Interviewer: The target is ribosomal silencing factor RsfS from unclassified Elusimicrobiota: MAPTFRSLGRALARAASDKKADEVVLLDVRKQSPLVEYMIIATVTSPPHLEAVEDAVRKAGRELRCPALRRARPESDSWRVLDFGGILAHFMTEDARRFYNLEKLYHQARPVSWEEERKKAHA

The starting nanobody, numbered sequentially, is: QVQLQESGGGLVQAGGSLRLSCAASGRTSSIYAMGWFRQAPGKEREFVAAIDLDDGSTNYADSVKGRFTISRDNAKNTVYLQMNSLKPEDTAVYYCAAAVIDYTGIPSDYWGQGTQVTVSS

A model of the two together, with the target as the first chain:
Amino acid sequence: MAPTFRSLGRALARAASDKKADEVVLLDVRKQSPLVEYMIIATVTSPPHLEAVEDAVRKAGRELRCPALRRARPESDSWRVLDFGGILAHFMTEDARRFYNLEKLYHQARPVSWEEERKKAHA
Amino acid sequence: QVQLQESGGGLVQAGGSLRLSCAASGRTSSIYAMGWFRQAPGKEREFVAAIDLDDGSTNYADSVKGRFTISRDNAKNTVYLQMNSLKPEDTAVYYCAAAVIDYTGIPSDYWGQGTQVTVSS
């Protein structure tokens, strides 16, 4: 059974957190965006850390048979965006996160819990 | 589709003041934040200050807090950086940046060409 975008988003956020991204949030933006349902925002500390977090999130998508479709903006060492169709995953340095401040832009979006990994799926 | 033009750079003595301006033109309705970055020779570009164009809240790098002030005019198309108590370490090219988000929800940015600020000792 293919995951919902909510379930996929929780798995992708978990993958980012497992690779030590900071302040990982998953936002339900369905009321604020006509084209995507969820956003992940995560802070990275360096270009190698950004690459590691991005790679882990891509792998998580592939394992759920929902691979990333593309990077949604030009390559940057401070801000990357992965497009999973209904989900945009943002990886930012602290400086970029302070400047772009997407959480404030989407302050009415409800956060989604993703930390319940002990309830793993049974196959 | 958004153009940014900086002005106000120049040479100033240490302890002096300078005011930078950045005017945005083009499709400005999608801009939600504007700010300043700087790059000194041989260093990486670093964040200086930002202002939210909806509610006016500001954010500053620790190195400039208390000395620099970012502000906007009421039209929200121009932002200013008031730089007081300038130090030689503030010498850099200052870049204006605009953060935009459109109907796709994919954020992007636009950058000015930069303006030189030189602080002599």

Designer: All structures and effects on binding here are computed predictions, not measurements.

Interviewer: The first nanobody mutant has leucine in place of Ala33, serine in place of Asn59, phenylalanine in place of Tyr103 and asparagine in place of Pro107. What happens?

Designer: Ala33 and Tyr103 graze target Phe99 and Pro34 respectively, Asn59 meets target Arg98, and Pro107 rests against target Trp79 and Leu102. Predicted binding is greatly reduced, with no reliable pose. Polar asparagine may suit that hydrophobic patch poorly, but any of the four could be responsible.

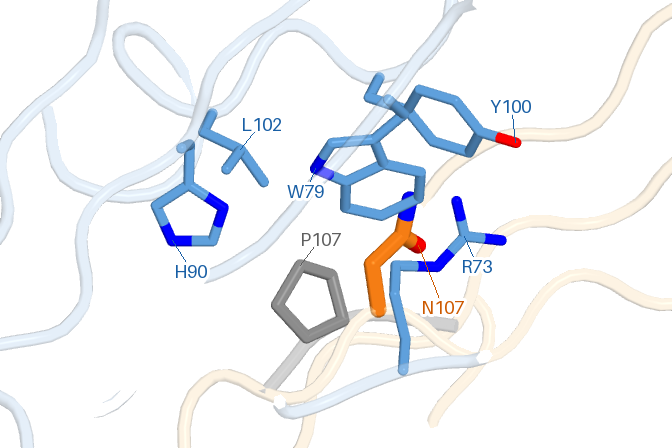
Asparagine (orange) in place of Pro107 (gray) is overlaid on the earlier pose near target Trp79 and Leu102 (blue). In every panel, a dashed line is a polar contact in that particular model; only those that persist from model to model count as bonds in the text.

Interviewer: What about leucine in place of both Ala33 and Pro107, tyrosine in place of Ile101 and tryptophan in place of Tyr103?

Designer: Ile101 lies against target Leu105 and Tyr106. This mutant ranks far worse and cannot be placed confidently. Every side chain grows, so crowding is plausible.

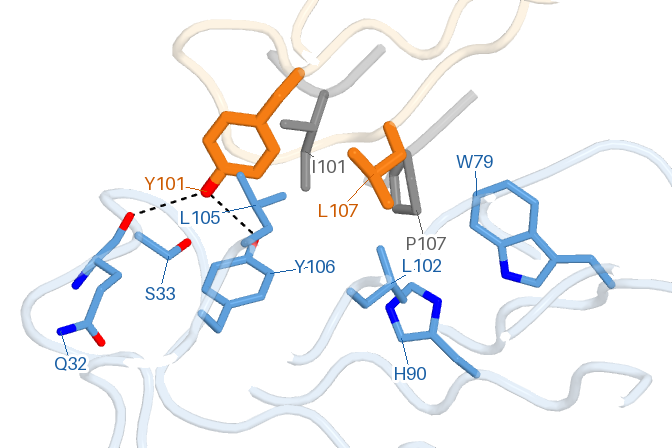
Leucine at 107 and tyrosine at 101 appear with target Trp79, Leu105 and Tyr106.

Interviewer: And asparagine in place of Ala33, with leucine in place of Gly105?

Designer: Ala33 skims target Phe99, and Gly105 skims target Met39 and Tyr106. The pair is predicted to be advantageous and becomes the current lead. Asn33 hydrogen-bonds to the target's Phe99 backbone, while the leucine contacts target Val29, Ser33, Val36, Met39 and Tyr106. Binder Ile106 and Pro107 also engage target Arg73. Either mutation could explain the gain.

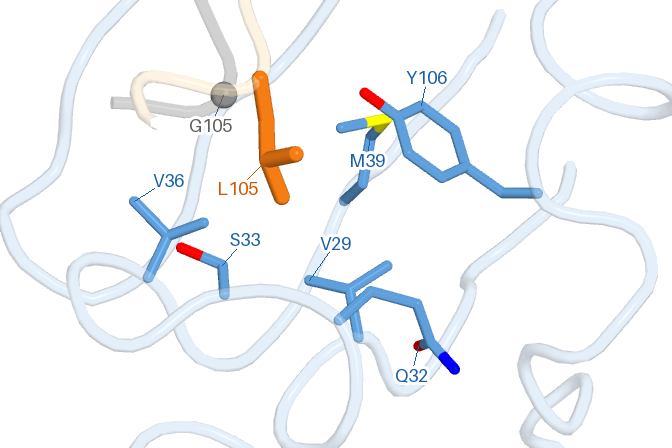
Leucine in place of Gly105 appears with target Val36, Met39 and Tyr106.

Interviewer: Next is tryptophan in place of Tyr32, valine in place of Ile106, arginine in place of Ser108 and serine in place of Asp109.

Designer: Tyr32 hydrogen-bonds to the target's Tyr100 backbone. Target Arg73 touches Ile106, grazes Ser108 and forms a salt bridge with Asp109. The mutant is inferior by the score. Tryptophan contacts target Tyr100, Leu102 and Leu105, but that backbone bond and the salt bridge disappear, which may outweigh the added packing.

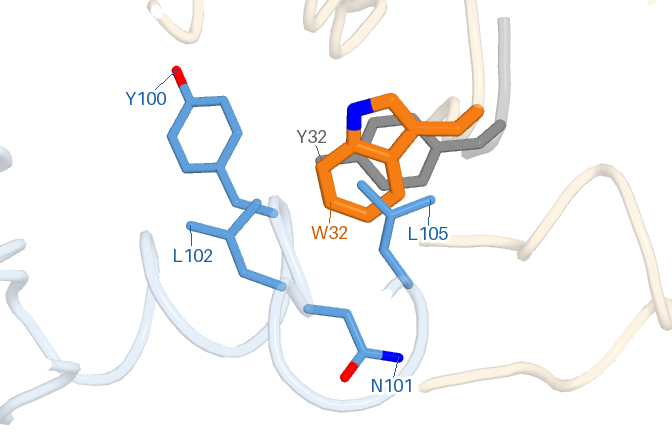
Tryptophan in place of Tyr32 appears with target Tyr100, Leu102 and Leu105.

Interviewer: How about arginine in place of Tyr103, glycine in place of both Thr104 and binder Leu105, and isoleucine in place of Pro107?

Designer: Tyr103 and, faintly, Thr104 touch target Leu35, the leucine covers the patch around target Met39, and Pro107 meets target Trp79 and Leu102. Predicted binding is improved, making this the current lead. Ile107 contacts target Trp79 and Leu105 and keeps the backbone bond to target Arg73. Much of the loop's other packing is lost, so perhaps isoleucine's fit or glycine's flexibility compensates.

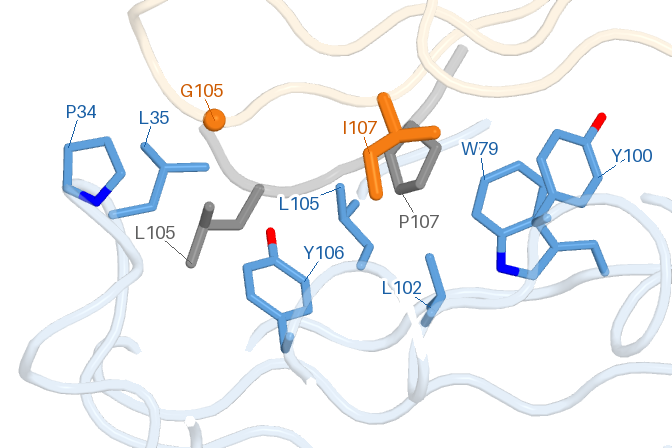
Isoleucine at 107 and glycine at 105 appear with target Leu35, Trp79 and Leu105.

Interviewer: Take isoleucine in place of both Ala97 and Arg103, aspartate in place of Ala98 and tryptophan in place of Ala99.

Designer: All three alanines border target Phe99, Ala99 also meets target Tyr100, and Arg103 grazes target Pro34. The set is predicted to be severely damaging. No dependable pose emerges, possibly because larger side chains leave target Phe99 no room.

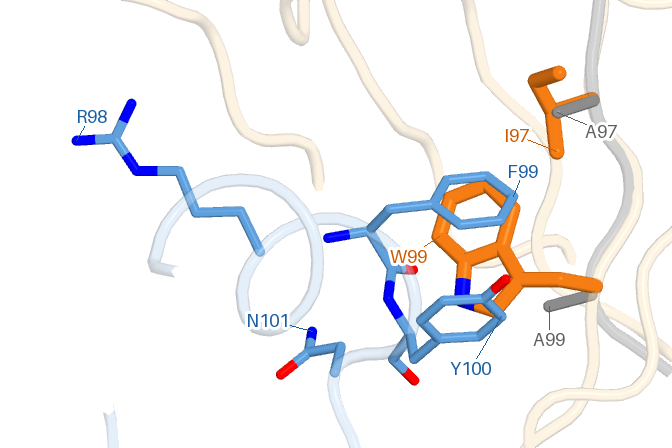
Tryptophan at 99 and isoleucine at 97 are overlaid on the earlier pose near target Phe99 and Tyr100.

Interviewer: What of valine in place of Ile101 and arginine in place of Ile106?

Designer: Ile101 now only brushes target Leu105 and Tyr106, while Ile106 rests on target Leu35. Predicted binding is essentially unchanged, so the current lead stays. Valine and Ile107 gain packing, perhaps offsetting arginine's looser contact and a lost salt bridge between binder Asp52 and target Lys104.

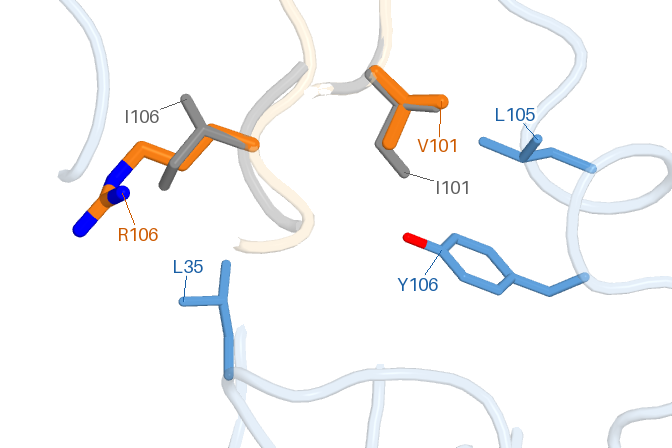
Valine at 101 and arginine at 106 appear with target Leu35 and Leu105.

Interviewer: And leucine in place of both Gly35 and Ile107, aspartate in place of Ser57 and tyrosine in place of Gly105?

Designer: Gly35, Ser57 and Gly105 lightly touch target Phe99, Lys104 and Leu35 respectively, and Ile107 sits against target Trp79. This ranks far worse, without a trustworthy pose. Bulk at either glycine may be the problem.

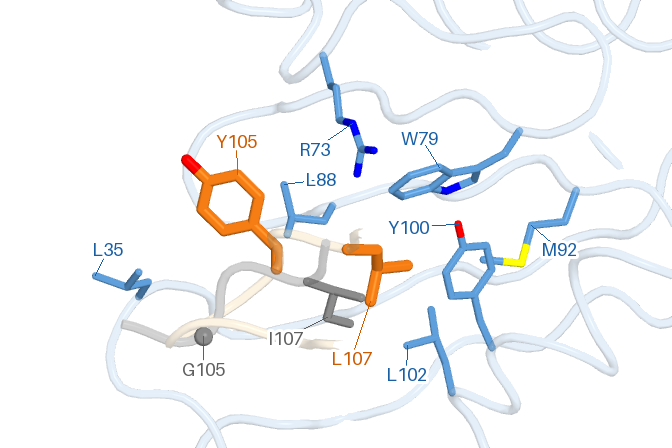
Leucine at 107 and tyrosine at 105 appear with target Leu35 and Trp79.

Interviewer: How does lysine in place of Tyr32 fare with threonine in place of Asn33?

Designer: The old residues hydrogen-bond to the target backbone at Tyr100 and Phe99. Predicted binding is sharply reduced, and the pose is uncertain. Those bonds may help align the nanobody.

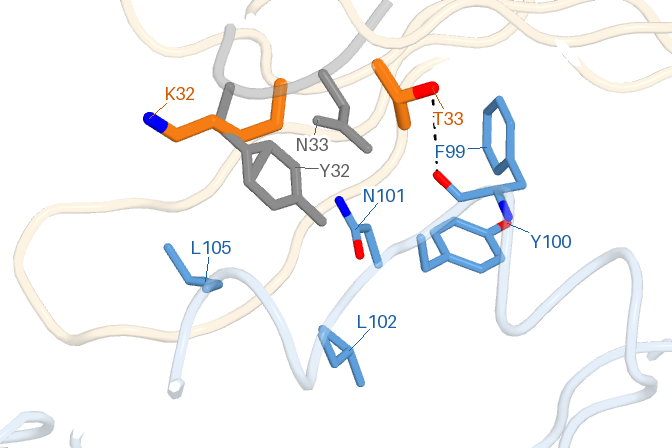
Lysine at 32 and threonine at 33 appear with target Phe99 and Tyr100.

Interviewer: Consider isoleucine in place of Leu53 and valine in place of Ile101.

Designer: Leu53 has no consistent target contact, and Ile101 only marginal ones. The pair is predicted to be tolerated but is not carried forward. Position 53 stays uninvolved and valine meets target Leu105, suggesting these conservative mutations disturb little.

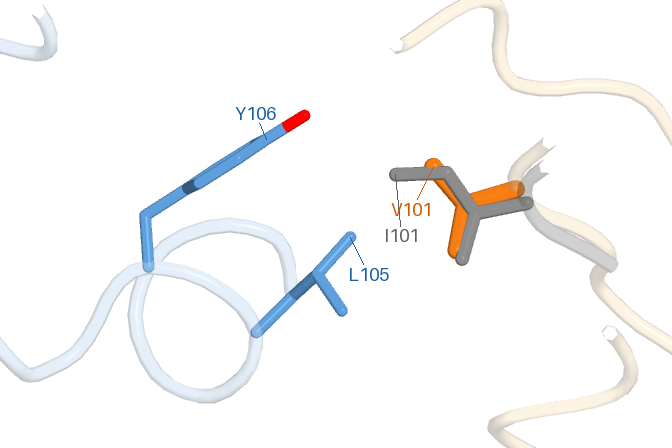
Valine in place of Ile101 appears with target Leu105 and Tyr106.

Interviewer: Now asparagine in place of Asp52, arginine in place of Ala99, histidine in place of Arg103 and serine in place of Gly105?

Designer: Asp52 pairs with target Lys104, Ala99 abuts target Phe99 and Tyr100, and the others skim target Pro34. The mutant is far inferior by the score and has no convincing pose. Arginine may crowd the aromatic rings, and removing aspartate's charge could also matter.

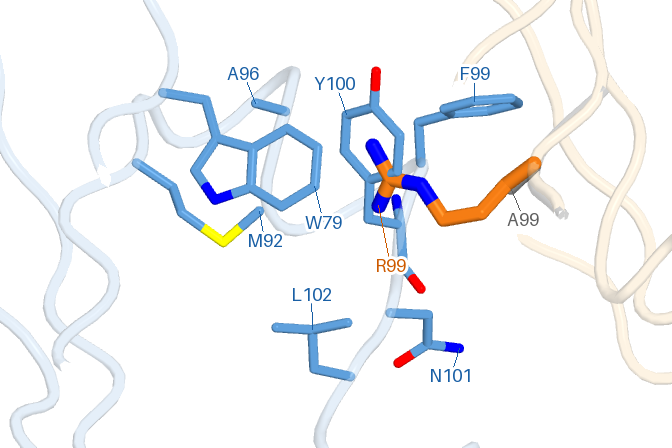
Arginine in place of Ala99 is overlaid on the earlier pose near target Phe99 and Tyr100.

Interviewer: What about arginine in place of both Ser57 and Gly104, leucine in place of Asn59 and serine in place of Gly105?

Designer: Ser57 brushes target Lys104, Asn59 contacts target Arg98, and the glycines graze target Pro34 and Leu35. It ranks much worse. Leu59 retains its neighbour, while Arg57 lies against target Lys104, where like charges probably repel.

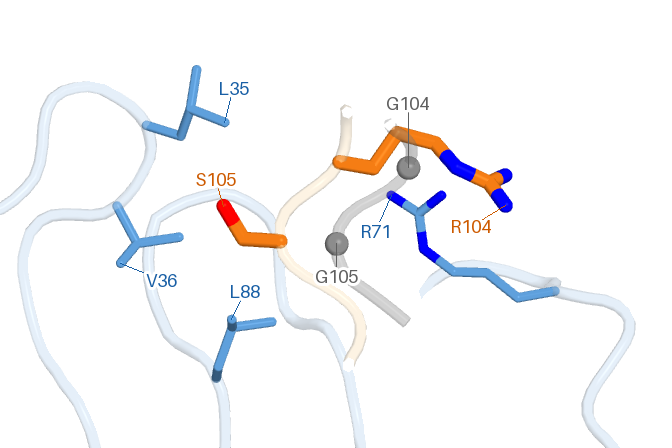
Arginine at 104 and serine at 105 appear near target Leu35 and Val36, with the old binder overlaid on the new pose.

Interviewer: And glutamate in place of Asp55, with tryptophan in place of Ile106?

Designer: Asp55 pairs with target Lys104, and Ile106 touches target Leu35. Predicted binding is about unchanged, and neither mutation is kept. Glutamate preserves its salt bridge and tryptophan additionally reaches target Ala72, but binder Asp52 loses its bridge, so the effects may cancel.

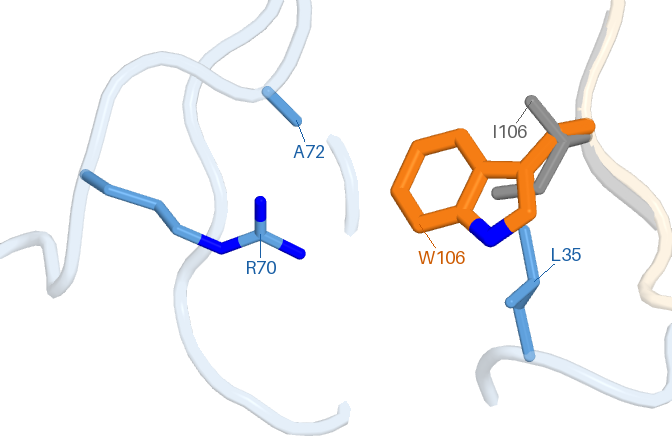
Tryptophan in place of Ile106 appears with target Leu35 and Ala72.

Interviewer: Next comes serine in place of both Asp54 and Asp102, aspartate in place of Ser57 and threonine in place of Val100.

Designer: Only Ser57 has even a light steady contact, with target Lys104. This mutant is superior by the score and becomes the current lead. Asp57 joins binder Asp52 and Asp55 in forming salt bridges to that lysine. This is the likeliest explanation, though the other mutations could contribute indirectly.

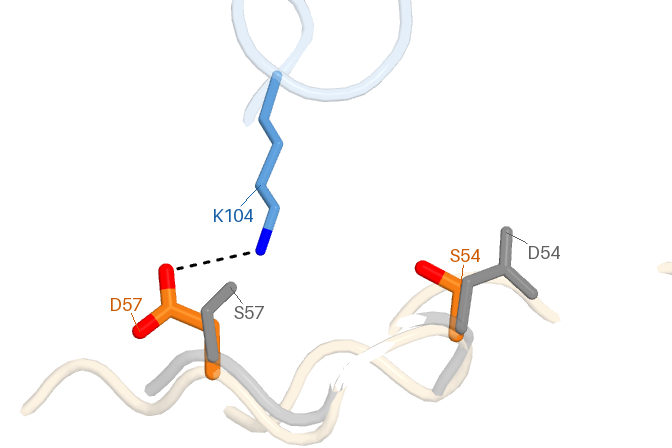
Aspartate at 57 and serine at 54 appear with target Lys104.

Interviewer: How about asparagine in place of Gly35, tyrosine in place of Asp55 and glutamine in place of both Asp57 and Gly105?

Designer: Both aspartates pair with target Lys104, while Gly35 skims target Phe99 and Gly105 target Leu35. The combination is predicted to be very damaging, leaving no reliable pose. Removing two charges around the lysine is one plausible cause.

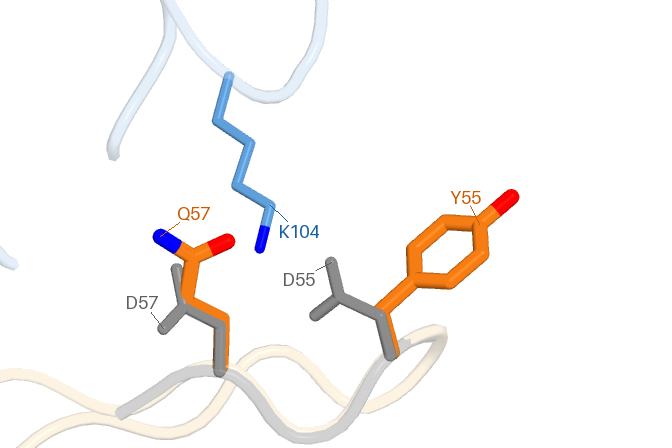
Tyrosine at 55 and glutamine at 57 are overlaid on the earlier pose near target Lys104.

Interviewer: What of threonine in place of Gly104 and proline in place of Ile107?

Designer: Gly104 grazes target Pro34 and Leu35, and Ile107 engages target Arg73, Trp79 and Leu105. Restoring these starting residues ranks worse. Threonine rests on target Leu35 and proline on target Trp79 and His90, but position 107 loses its backbone bond to Arg73 and its Leu105 contact, which may explain the decline.

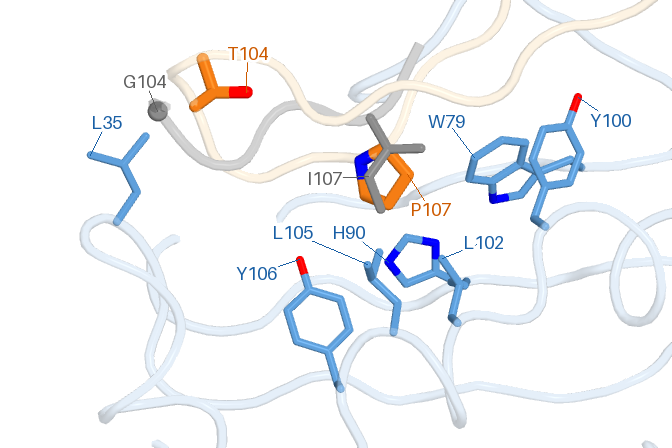
Proline at 107 and threonine at 104 appear with target Leu35, Trp79 and His90.

Interviewer: And asparagine in place of Asp52, with proline in place of Asp57?

Designer: Each aspartate forms a salt bridge with target Lys104. Predicted binding is reduced. Asparagine makes no lasting contact, proline merely leans on the lysine, and binder Ile107 leaves target Leu105. The lost charge probably matters.

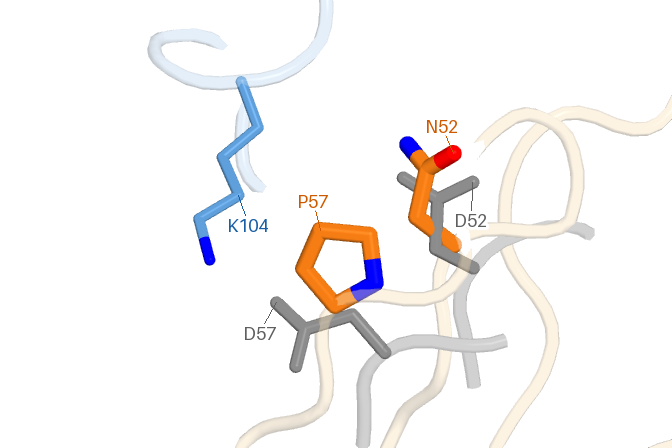
Proline at 57 and asparagine at 52 appear with target Lys104.

Interviewer: What about lysine in place of Asp57 and asparagine in place of Arg103?

Designer: Asp57 pairs with target Lys104, whereas Arg103 only brushes target Pro34. The mutant ranks far worse and cannot be positioned confidently. Charge reversal beside the lysine is the likelier cause.

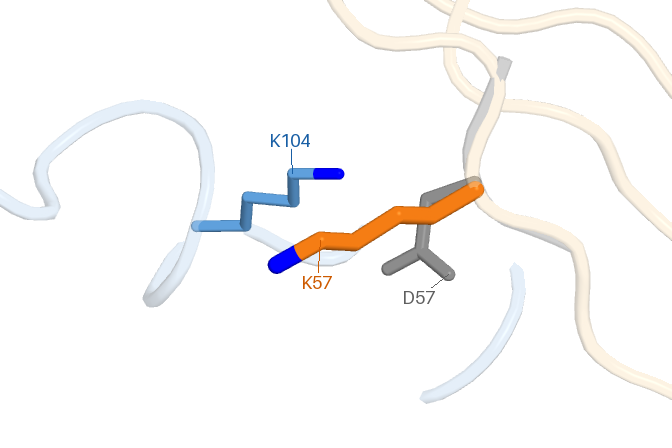
Lysine in place of Asp57 is overlaid on the earlier pose near target Lys104.

Interviewer: Which design ranks best overall?

Designer: The current lead, carrying Asn33, Ser54, Asp57, Thr100, Ser102, Arg103, Gly104 and Ile107. It ranks far better than the start, with a confidently predicted interface: QVQLQESGGGLVQAGGSLRLSCAASGRTSSIYNMGWFRQAPGKEREFVAAIDLSDGDTNYADSVKGRFTISRDNAKNTVYLQMNSLKPEDTAVYYCAAATISRGGIISDYWGQGTQVTVSS

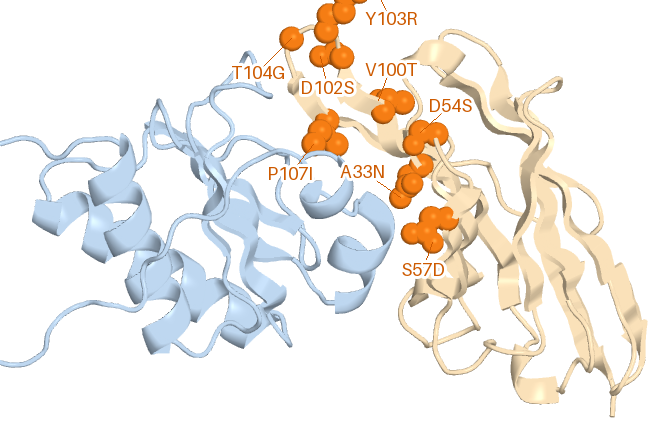
The final complex shows the target in pale blue, the binder in pale orange and side chains that differ from the start as orange spheres.

Interviewer: What does this target want from a binder?

Designer: The predictions favor acidic side chains at binder positions 52, 55 and 57 around target Lys104. They favor cradling target Phe99 with binder Phe37, Phe47 and the small Ala97 and Ala99, while Tyr32 and Asn33 hydrogen-bond to the target backbone. Hydrophobic Ile107 suits target Trp79 and Leu105, and Asp109 suits target Arg73 and Tyr100. Binder positions 101 and 106 allow some variation.

They argue against positive charge at binder position 57, bulk at 35, 97 or 99, and trading hydrogen bonds and salt bridges for extra packing. Because the mutations come in groups, each of these preferences remains an inference.